Side-chain changes in a nanobody against a PqqD family protein

The nanobody covered a patch of strands and adjoining loops on a PqqD family protein from Bacteroidota, a surface mixing hydrophobic and charged side chains. All structures here were computed, and every outcome rests on a predicted interface, with no affinity measured.

Target sequence: MKLNPKYKLQDVAGEKMVVVHNAEGMDLSKVIVLNSTAEVLWKALEDKEFTPETVAGLLVEKYELKKEKALCDAKSWIKSLYKAGLIEM

Starting nanobody: QVQLVESGGGLVQAGGSLRLSCAASGRLPNLYAMGWFRQAPGKEREFVAVVQWSTGKEDYAHSVKGRFTISRDNAKNTVYLQMNSLKPEDTAVYYCAVLVRRGETIMDMYWGQGTQVTVSS

Folding the sequences together gives this model.
């Protein structure tokens, strides 16, 4: 899977966000605000193929998480982004 | 329901100035910020400038820093963009954007219909 290359992380007045544009007739877009961990993951995975294990490895390396917790957190993070339309399979 | 009225676009020579305005009306609970994006032909819509509504904190795209100034009138829910030292590469449709916070990680962004800015050389 990969992050949808259509969407870019933006810093807007101190908020790290991704704007999810509608294709046509745009008068409303959804905005997903990323916390510091999600920002680190997004920047590390941008333009790359990855798996839940890839994300878990980043979490272990950067945050001293146990592998089991890191994989659980990775799957949860991926699920949230998938529901928001930010992941290409 | 949010309604946005944009004005101030037009044709200007390089080095010139324009002032855009955008008034927001309707129900705006949890208004977080108002600002401007722009879209040139064949390109994606890009961030230009924003002001956070409660604090007045401003932020700018690197390409417009020092040339563009965002300002607000809180009483009128109106945002302004003063564009100075305009360049042909500033040519785009400029969209007013209103950010409304819905939750910790979710906002809605409402768009205006856009106003054309054309900078001739």
């Amino acid at each position: 899977m990969k992050l949808n290359p259509k969407y870019k992380l933006q810093d807007v007045a101190g908020e790290k966000m991704v704007v999810v544009h509608n294709a046509e007739g745009m008068d409303l877009s959804k905005v997903i605000v990323l916390n510091s961990t999600a920002e680190v993951l997004w920047k590390a995975l941008e333009d790359k193929e990855f798996t839940p294990e890839t994300v878990a490895g980043l979490l272990v390396e950067k945050y001293e998480l146990k592998k089991e917790k890191a994989l659980c957190d990775a799957k949860s993070w991926i699920k949230s982004l998938y529901k928001a339309g930010l992941i290409e399979m | 329901q949010v309604q946005l009225v944009e004005s101030g676009g037009g044709l200007v020579q390089a080095g010139g100035s324009l002032r855009l305005s955008c008034a927001a009306s309707g129900r705006l609970p949890n208004l977080y910020a108002m600002g401007w994006f722009r879209q040139a032909p064949g390109k994606e819509r890009e961030f230009v400038a924003v002001v956070q509504w409660s604090t007045g904190k401003e932020d700018y795209a690197h390409s417009v820093k020092g040339r563009f100034t965002i300002s607000r009138d809180n009483a009128k829910n109106t945002v302004y963009l003063q564009m100075n030292s305009l360049k042909p590469e500033d040519t785009a449709v400029y969209y007013c954007a209103v950010l409304v916070r819905r939750g910790e990680t979710i906002m809605d962004m409402y768009w205006g219909q856009g106003t054309q800015v054309t900078v001739s050389s």

Numbering runs sequentially along each chain, without an antibody scheme. Every change was in the nanobody, and each mutant was built on and compared with the reference, meaning the best design up to then.

1. The first mutant changed K to Q at position 57, E to Y at 104 and Y to P at 110. K57 had rested on target A13, E104 had grazed V33, and Y110 had covered L28. The predicted effect was strongly negative, and the starting design remained the reference. No reliable complex emerged. Proline may have distorted the CDR3 backbone where it ran along the target, though it was not tested alone.

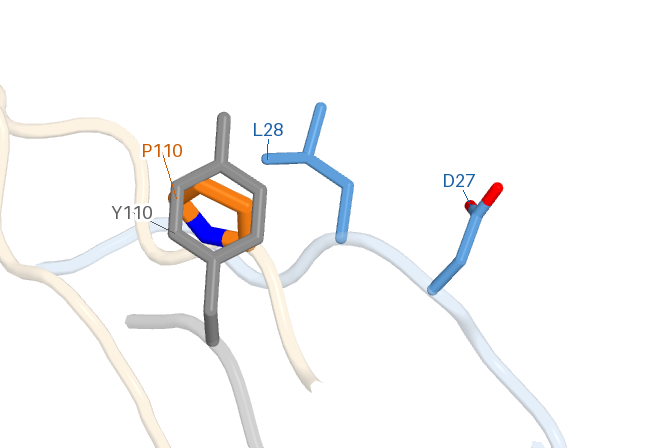
Y to P at 110 near target D27 and L28, with the old side chain gray, the new one orange and target residues blue, as in all close-ups. These views use one predicted model apiece and draw its polar contacts as dashes; some don't hold up in repeat predictions, and the text doesn't count them.

2. Next came Y to F at position 32, T to S at 105 and I to L at 106. Y32 had touched and hydrogen-bonded to target E15, T105 had a backbone hydrogen bond with V33, and I106 had skimmed V31. This mutant was predicted to bind better and became the reference. F32 gave up the hydrogen bond but lay against both A13 and E15, S105 kept the backbone bond, and L106 brushed V31, I32 and V33. Nanobody M107 also reached E15. Better packing around that glutamate may have outweighed the lost bond.

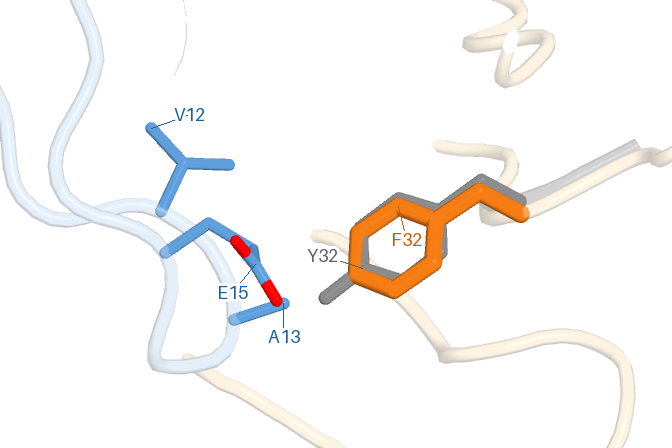
Y to F at 32, with target V12, A13 and E15.

3. This mutant changed D to S at position 59 and M to H at 109. D59 had touched target A13 and hydrogen-bonded to its backbone, despite sitting near the like-charged D11. M109 had lain across V19 and V31, with a backbone bond to S29. The pair was predicted to be highly deleterious and was dropped. The complex could not be modelled with confidence. Histidine plausibly suited the valines poorly, and serine may have been too short to reach A13.

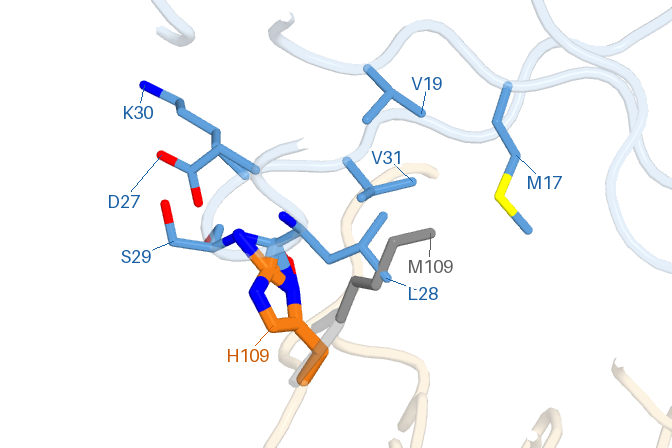
M to H at 109, with target residues including V19, S29 and V31.

4. The changes were Q to K at position 52 and G to S at 103. Q52 had been hydrogen-bonded to the backbone of target A13, while G103 had no lasting contact. The predicted effect was positive, and both were carried forward. K52 only grazed A13 and S103 stayed clear of the target, so the contacts did not explain the gain.

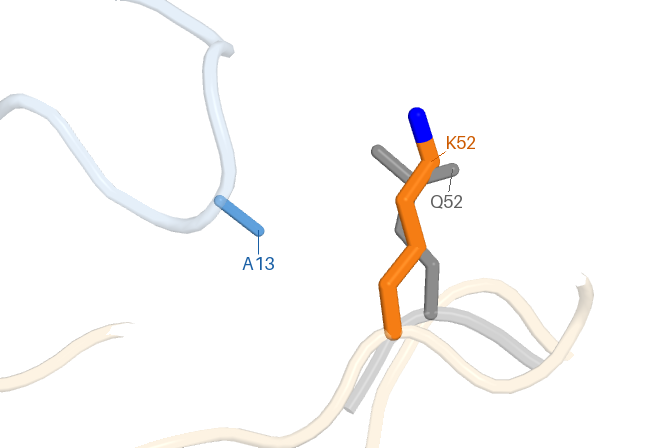
Q to K at 52, beside target A13.

5. Here the changes were E to P at position 58, L to F at 99 and M to L at 109. E58 had stood off the target, L99 had touched its M17, and M109 had covered V19 and V31 while bonding to the S29 backbone. The combination was predicted to be beneficial and became the reference. F99 spanned V12, M17 and V31, L109 kept the old contacts and also leaned on S29, and P58 touched nothing consistently. The larger ring probably filled the hydrophobic patch better, although no change was isolated.

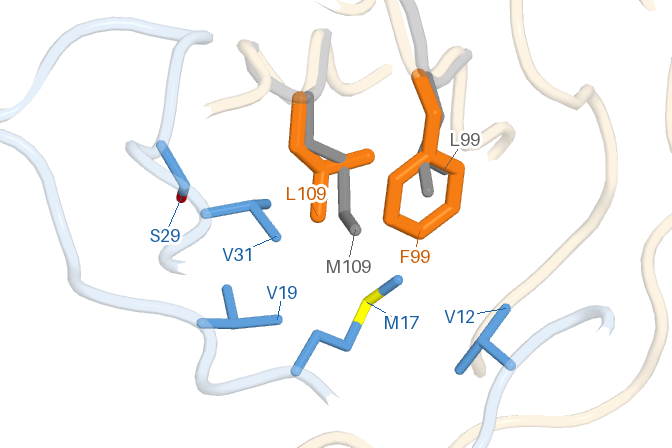
M to L at 109 and L to F at 99, with target V12, M17, V19, S29 and V31.

6. This mutant changed F to I at position 99, E to L at 104 and Y to F at 110. F99 had bridged target V12, M17 and V31, E104 had grazed V33, and Y110 had covered L28. It was predicted to bind worse and was set aside. I99 lost steady contact and L109 no longer leaned on S29, while L104 and F110 behaved like their predecessors. Nanobody R45, F47 and K52 gained contacts with target H21, Q10 and A13 respectively, but these apparently could not replace the ring at 99.

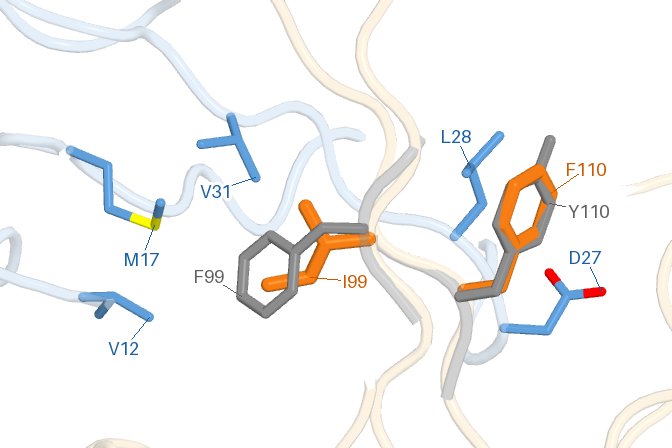
F to I at 99 and Y to F at 110, with target V12, M17, D27, L28 and V31.

7. The next pair was F to L at position 32 and L to I at 109. F32 had lain against target A13 and E15, and L109 against V19, S29 and V31. The predicted effect was strongly negative, and neither was kept. No dependable binding geometry was found. Both replacements were hydrophobic, so shape probably mattered, whether through the missing ring or isoleucine's branch close to the backbone.

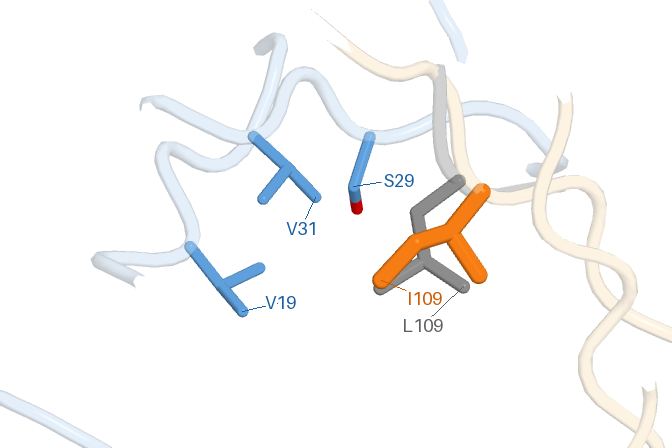
L to I at 109, with target V19, S29 and V31.

8. This mutant changed F to I at position 32 and F to L at 99, where the rings had met target A13 and E15, and V12, M17 and V31, respectively. It was predicted to bind much worse and was discarded. I32 only brushed E15, L99 reached just M17, and L109 lost its packing against S29. The smaller side chains seemed unable to cover the same surface.

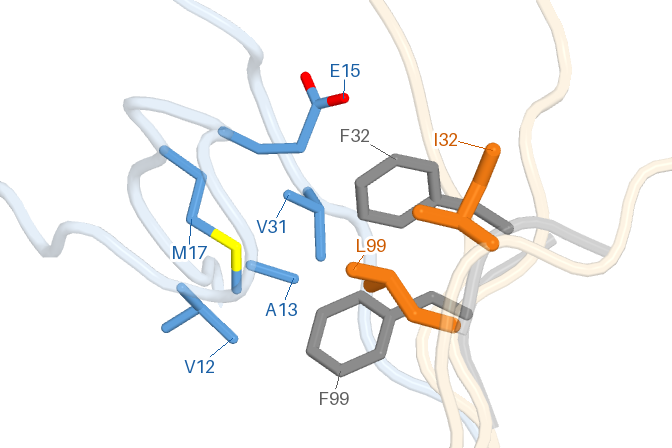
F to L at 99 and F to I at 32, with target V12, A13, E15, M17 and V31.

9. The changes were R to L at position 101 and Y to K at 110. R101 had formed a salt bridge with target E15, and Y110 had rested on L28. They were predicted to be deleterious, so the reference stood. L101 fell out of contact, and nanobody M107 lost E15 too. K110 left L28 for a salt bridge with D27, which apparently did not repay those losses.

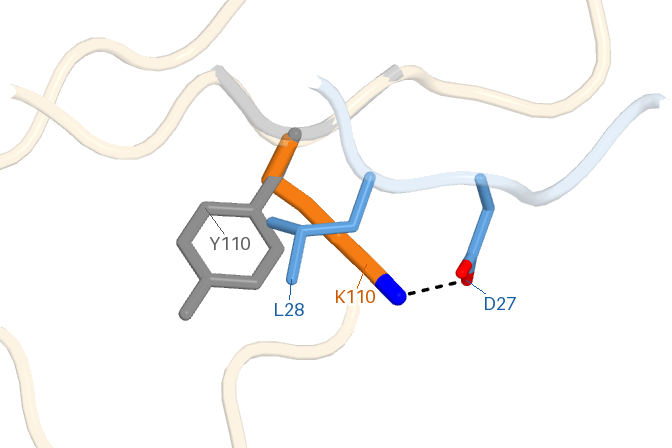
Y to K at 110, with target D27 and L28.

10. Next were M to I at position 107 and D to G at 108. M107 had touched target E15, M17, V31 and V33, with a backbone bond to V31, and D108 had lain against L28. The predicted effect was strongly negative, and both were dropped. I107 held the bond and the valines but missed E15 and M17, while G108 only skimmed L28 and S29. Nanobody D59 lost its hold on A13, though V50 gained contact there. Shorter reach at 107 and a looser backbone at 108 were both plausible causes.

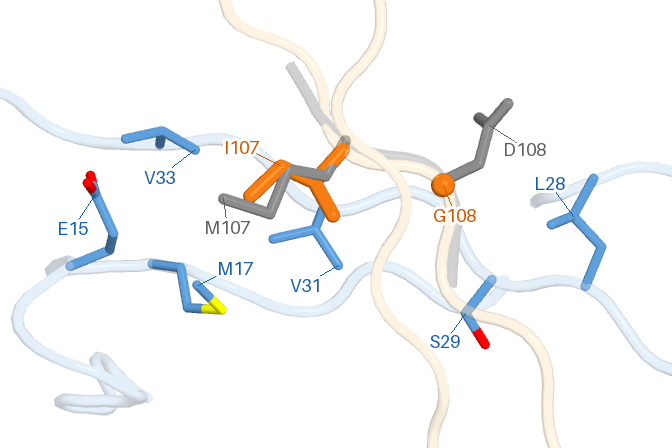
M to I at 107 and D to G at 108, with target residues including E15, M17, L28 and V31.

11. This mutant changed F to P at position 32, L to F at 109 and Y to F at 110. The old residues had met target A13 and E15, the V19, S29 and V31 patch, and L28, respectively. It was predicted to bind far worse and was not kept. Its placement on the target was uncertain. Proline may have reshaped CDR1, or a ring at 109 may have crowded the valines.

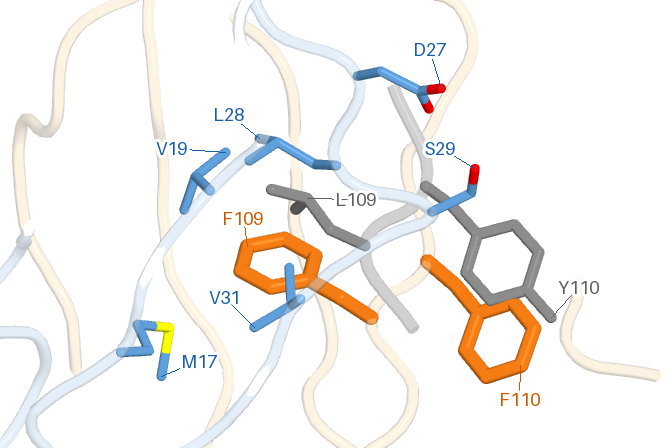
L to F at 109 and Y to F at 110, with target residues including V19, L28, S29 and V31.

12. The changes were L to M at position 106 and Y to F at 110. In the reference, L106 had lain along target K30 and Y110 along L28. The pair was predicted to be neutral, and the reference was retained. Both contacts persisted, suggesting that the tyrosine hydroxyl added little and that either flexible hydrophobic residue could sit against the lysine.

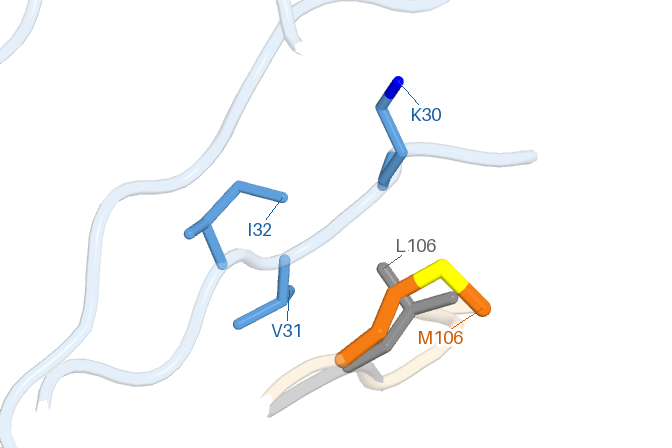
L to M at 106, with target K30, V31 and I32.

13. Here the changes were V to I at position 50, D to N at 59 and S to R at 105. V50 had touched target V12, D59 had bonded to the A13 backbone, and S105 to that of V33. The predicted effect was negative, and none was kept. I50 added A13 and R105 preserved its bond, but N59 merely grazed A13. Nanobody F47 lost V12, and M107 lost E15. Removing the like charge near target D11 perhaps mattered less than losing the hydrogen bond.

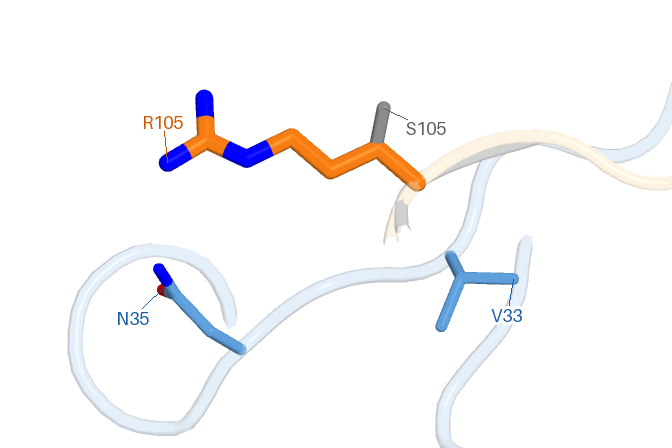
S to R at 105, with target V33 and N35.

14. This mutant changed D to L at position 59 and S to I at 105, whose old residues had bonded to the backbones of target A13 and V33. It was predicted to be highly deleterious and was discarded. I105 kept its bond, whereas L59 touched V12 instead of A13. Nanobody V50 gained A13, but F47 lost V12 and M107 lost E15. Leucine's side chain cannot hydrogen-bond, which probably left the target loop less well anchored.

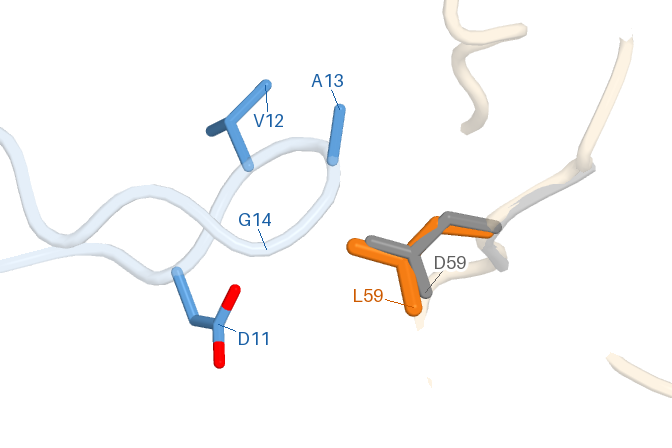
D to L at 59, with target D11, V12, A13 and G14.

15. Next came P to F at position 29 and E to P at 104. Nanobody P29 had made no regular contact, and E104 had only brushed target V33. The predicted effect was neutral, leaving the reference in place. F29 stayed off the target and P104 still brushed V33, consistent with both positions being peripheral.

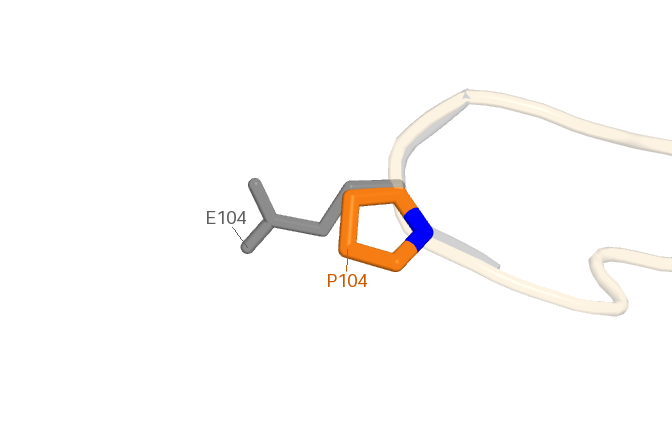
E to P at 104, with no target residue close enough to be drawn.

16. The changes were F to V at position 32, D to N at 59 and R to L at 101. F32 had covered target A13 and E15, D59 had bonded to A13, and R101 had paired with E15. This mutant was predicted to bind much worse and was dropped. V32 and L101 lost contact, N59 touched A13 without the hydrogen bond, and nanobody M107 left E15. Loosening the grip on this region from several sides was the likely cause.

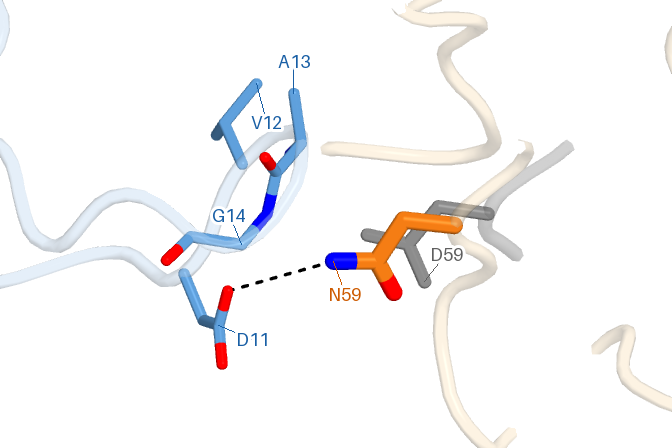
D to N at 59, with target D11, V12, A13 and G14.

17. This mutant changed S to A at position 105, M to V at 107 and L to F at 109. The old residues had made backbone bonds to target V33, V31 and S29, with M107 and L109 also covering hydrophobic surface. The predicted effect was strongly negative, and the reference held. No trustworthy complex was obtained. A short side chain at 107 and a bulky one at 109 may have upset the strand pairing.

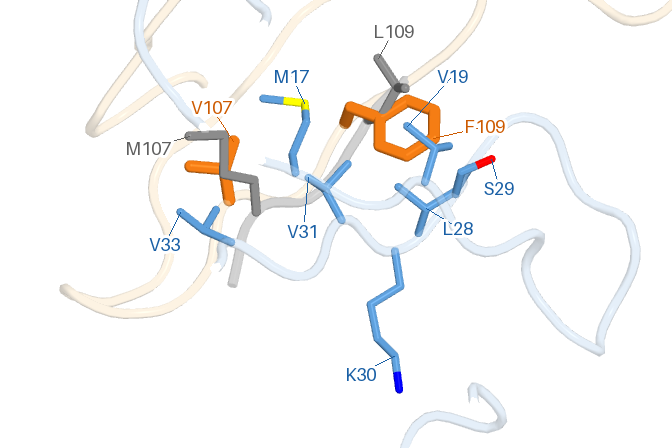
L to F at 109 and M to V at 107, laid onto the reference pose, with target residues including M17, V19, V31 and V33.

18. The changes were V to I at position 50, R to Y at 101 and D to N at 108. V50 had touched target V12, R101 had paired with E15, and D108 had rested on L28. They were predicted to be highly deleterious and were not kept. I50 added A13, Y101 hydrogen-bonded to E15, and N108 stayed on L28. However, nanobody F47, D59 and M107 lost packing against V12, A13 and E15, respectively. A neutral hydrogen bond may have been a poor substitute for the salt bridge, and I50 may have displaced its neighbors.

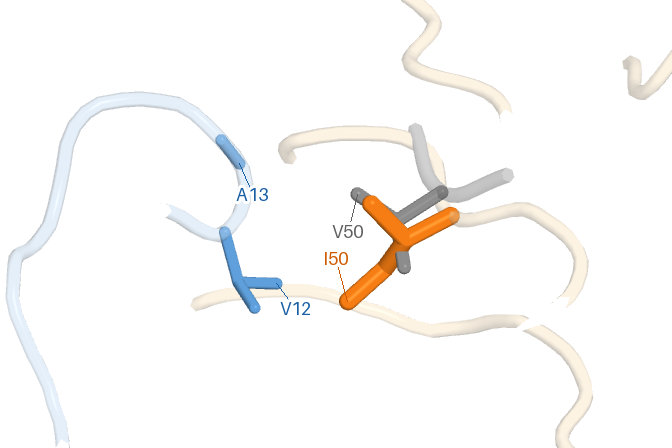
V to I at 50, with target V12 and A13.

The best design overall was mutant 5, which included the changes from mutants 2 and 4. It had a confidently modelled interface and was predicted to bind far better than the start.

Final nanobody: QVQLVESGGGLVQAGGSLRLSCAASGRLPNLFAMGWFRQAPGKEREFVAVVKWSTGKPDYAHSVKGRFTISRDNAKNTVYLQMNSLKPEDTAVYYCAVFVRRSESLMDLYWGQGTQVTVSS

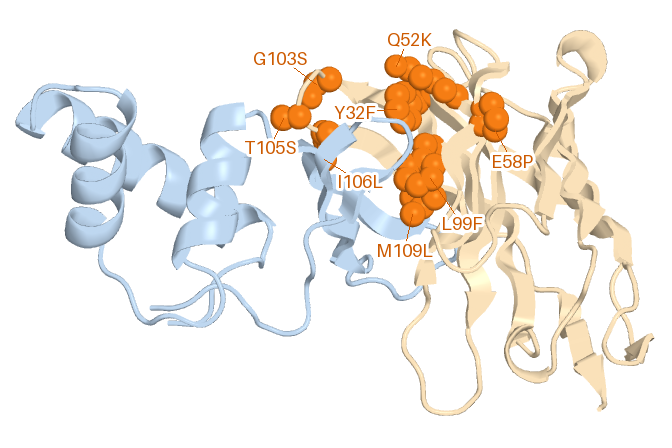
The whole final complex, with the target pale blue, the nanobody pale orange and side chains differing from the start as orange spheres.

For this target, the predictions favored a CDR3 paired with the target backbone, with nanobody positions 105, 107, 109 and 111 bonding to V33, V31, S29 and D27. Along that stretch they favored long, flexible methionine at 107 and leucine or methionine at 109, with a ring at 110 and W111 over target L28. Phenylalanine at 99 suited the target's V12, M17 and V31 patch. Around target V12 to E15, the preferred nanobody residues were an aromatic at 32, F47 and V50 for packing, aspartate at 59 for the A13 backbone, and arginine at 101 for the E15 charge. Nanobody positions 29, 104 and 106 appeared more tolerant.

Since changes always came in groups, the cautions are inferences. The predictions disfavored non-aromatic residues at 32, smaller ones at 99, branching near the backbone at 107 or 109, rings at 109, and replacing D59 or R101.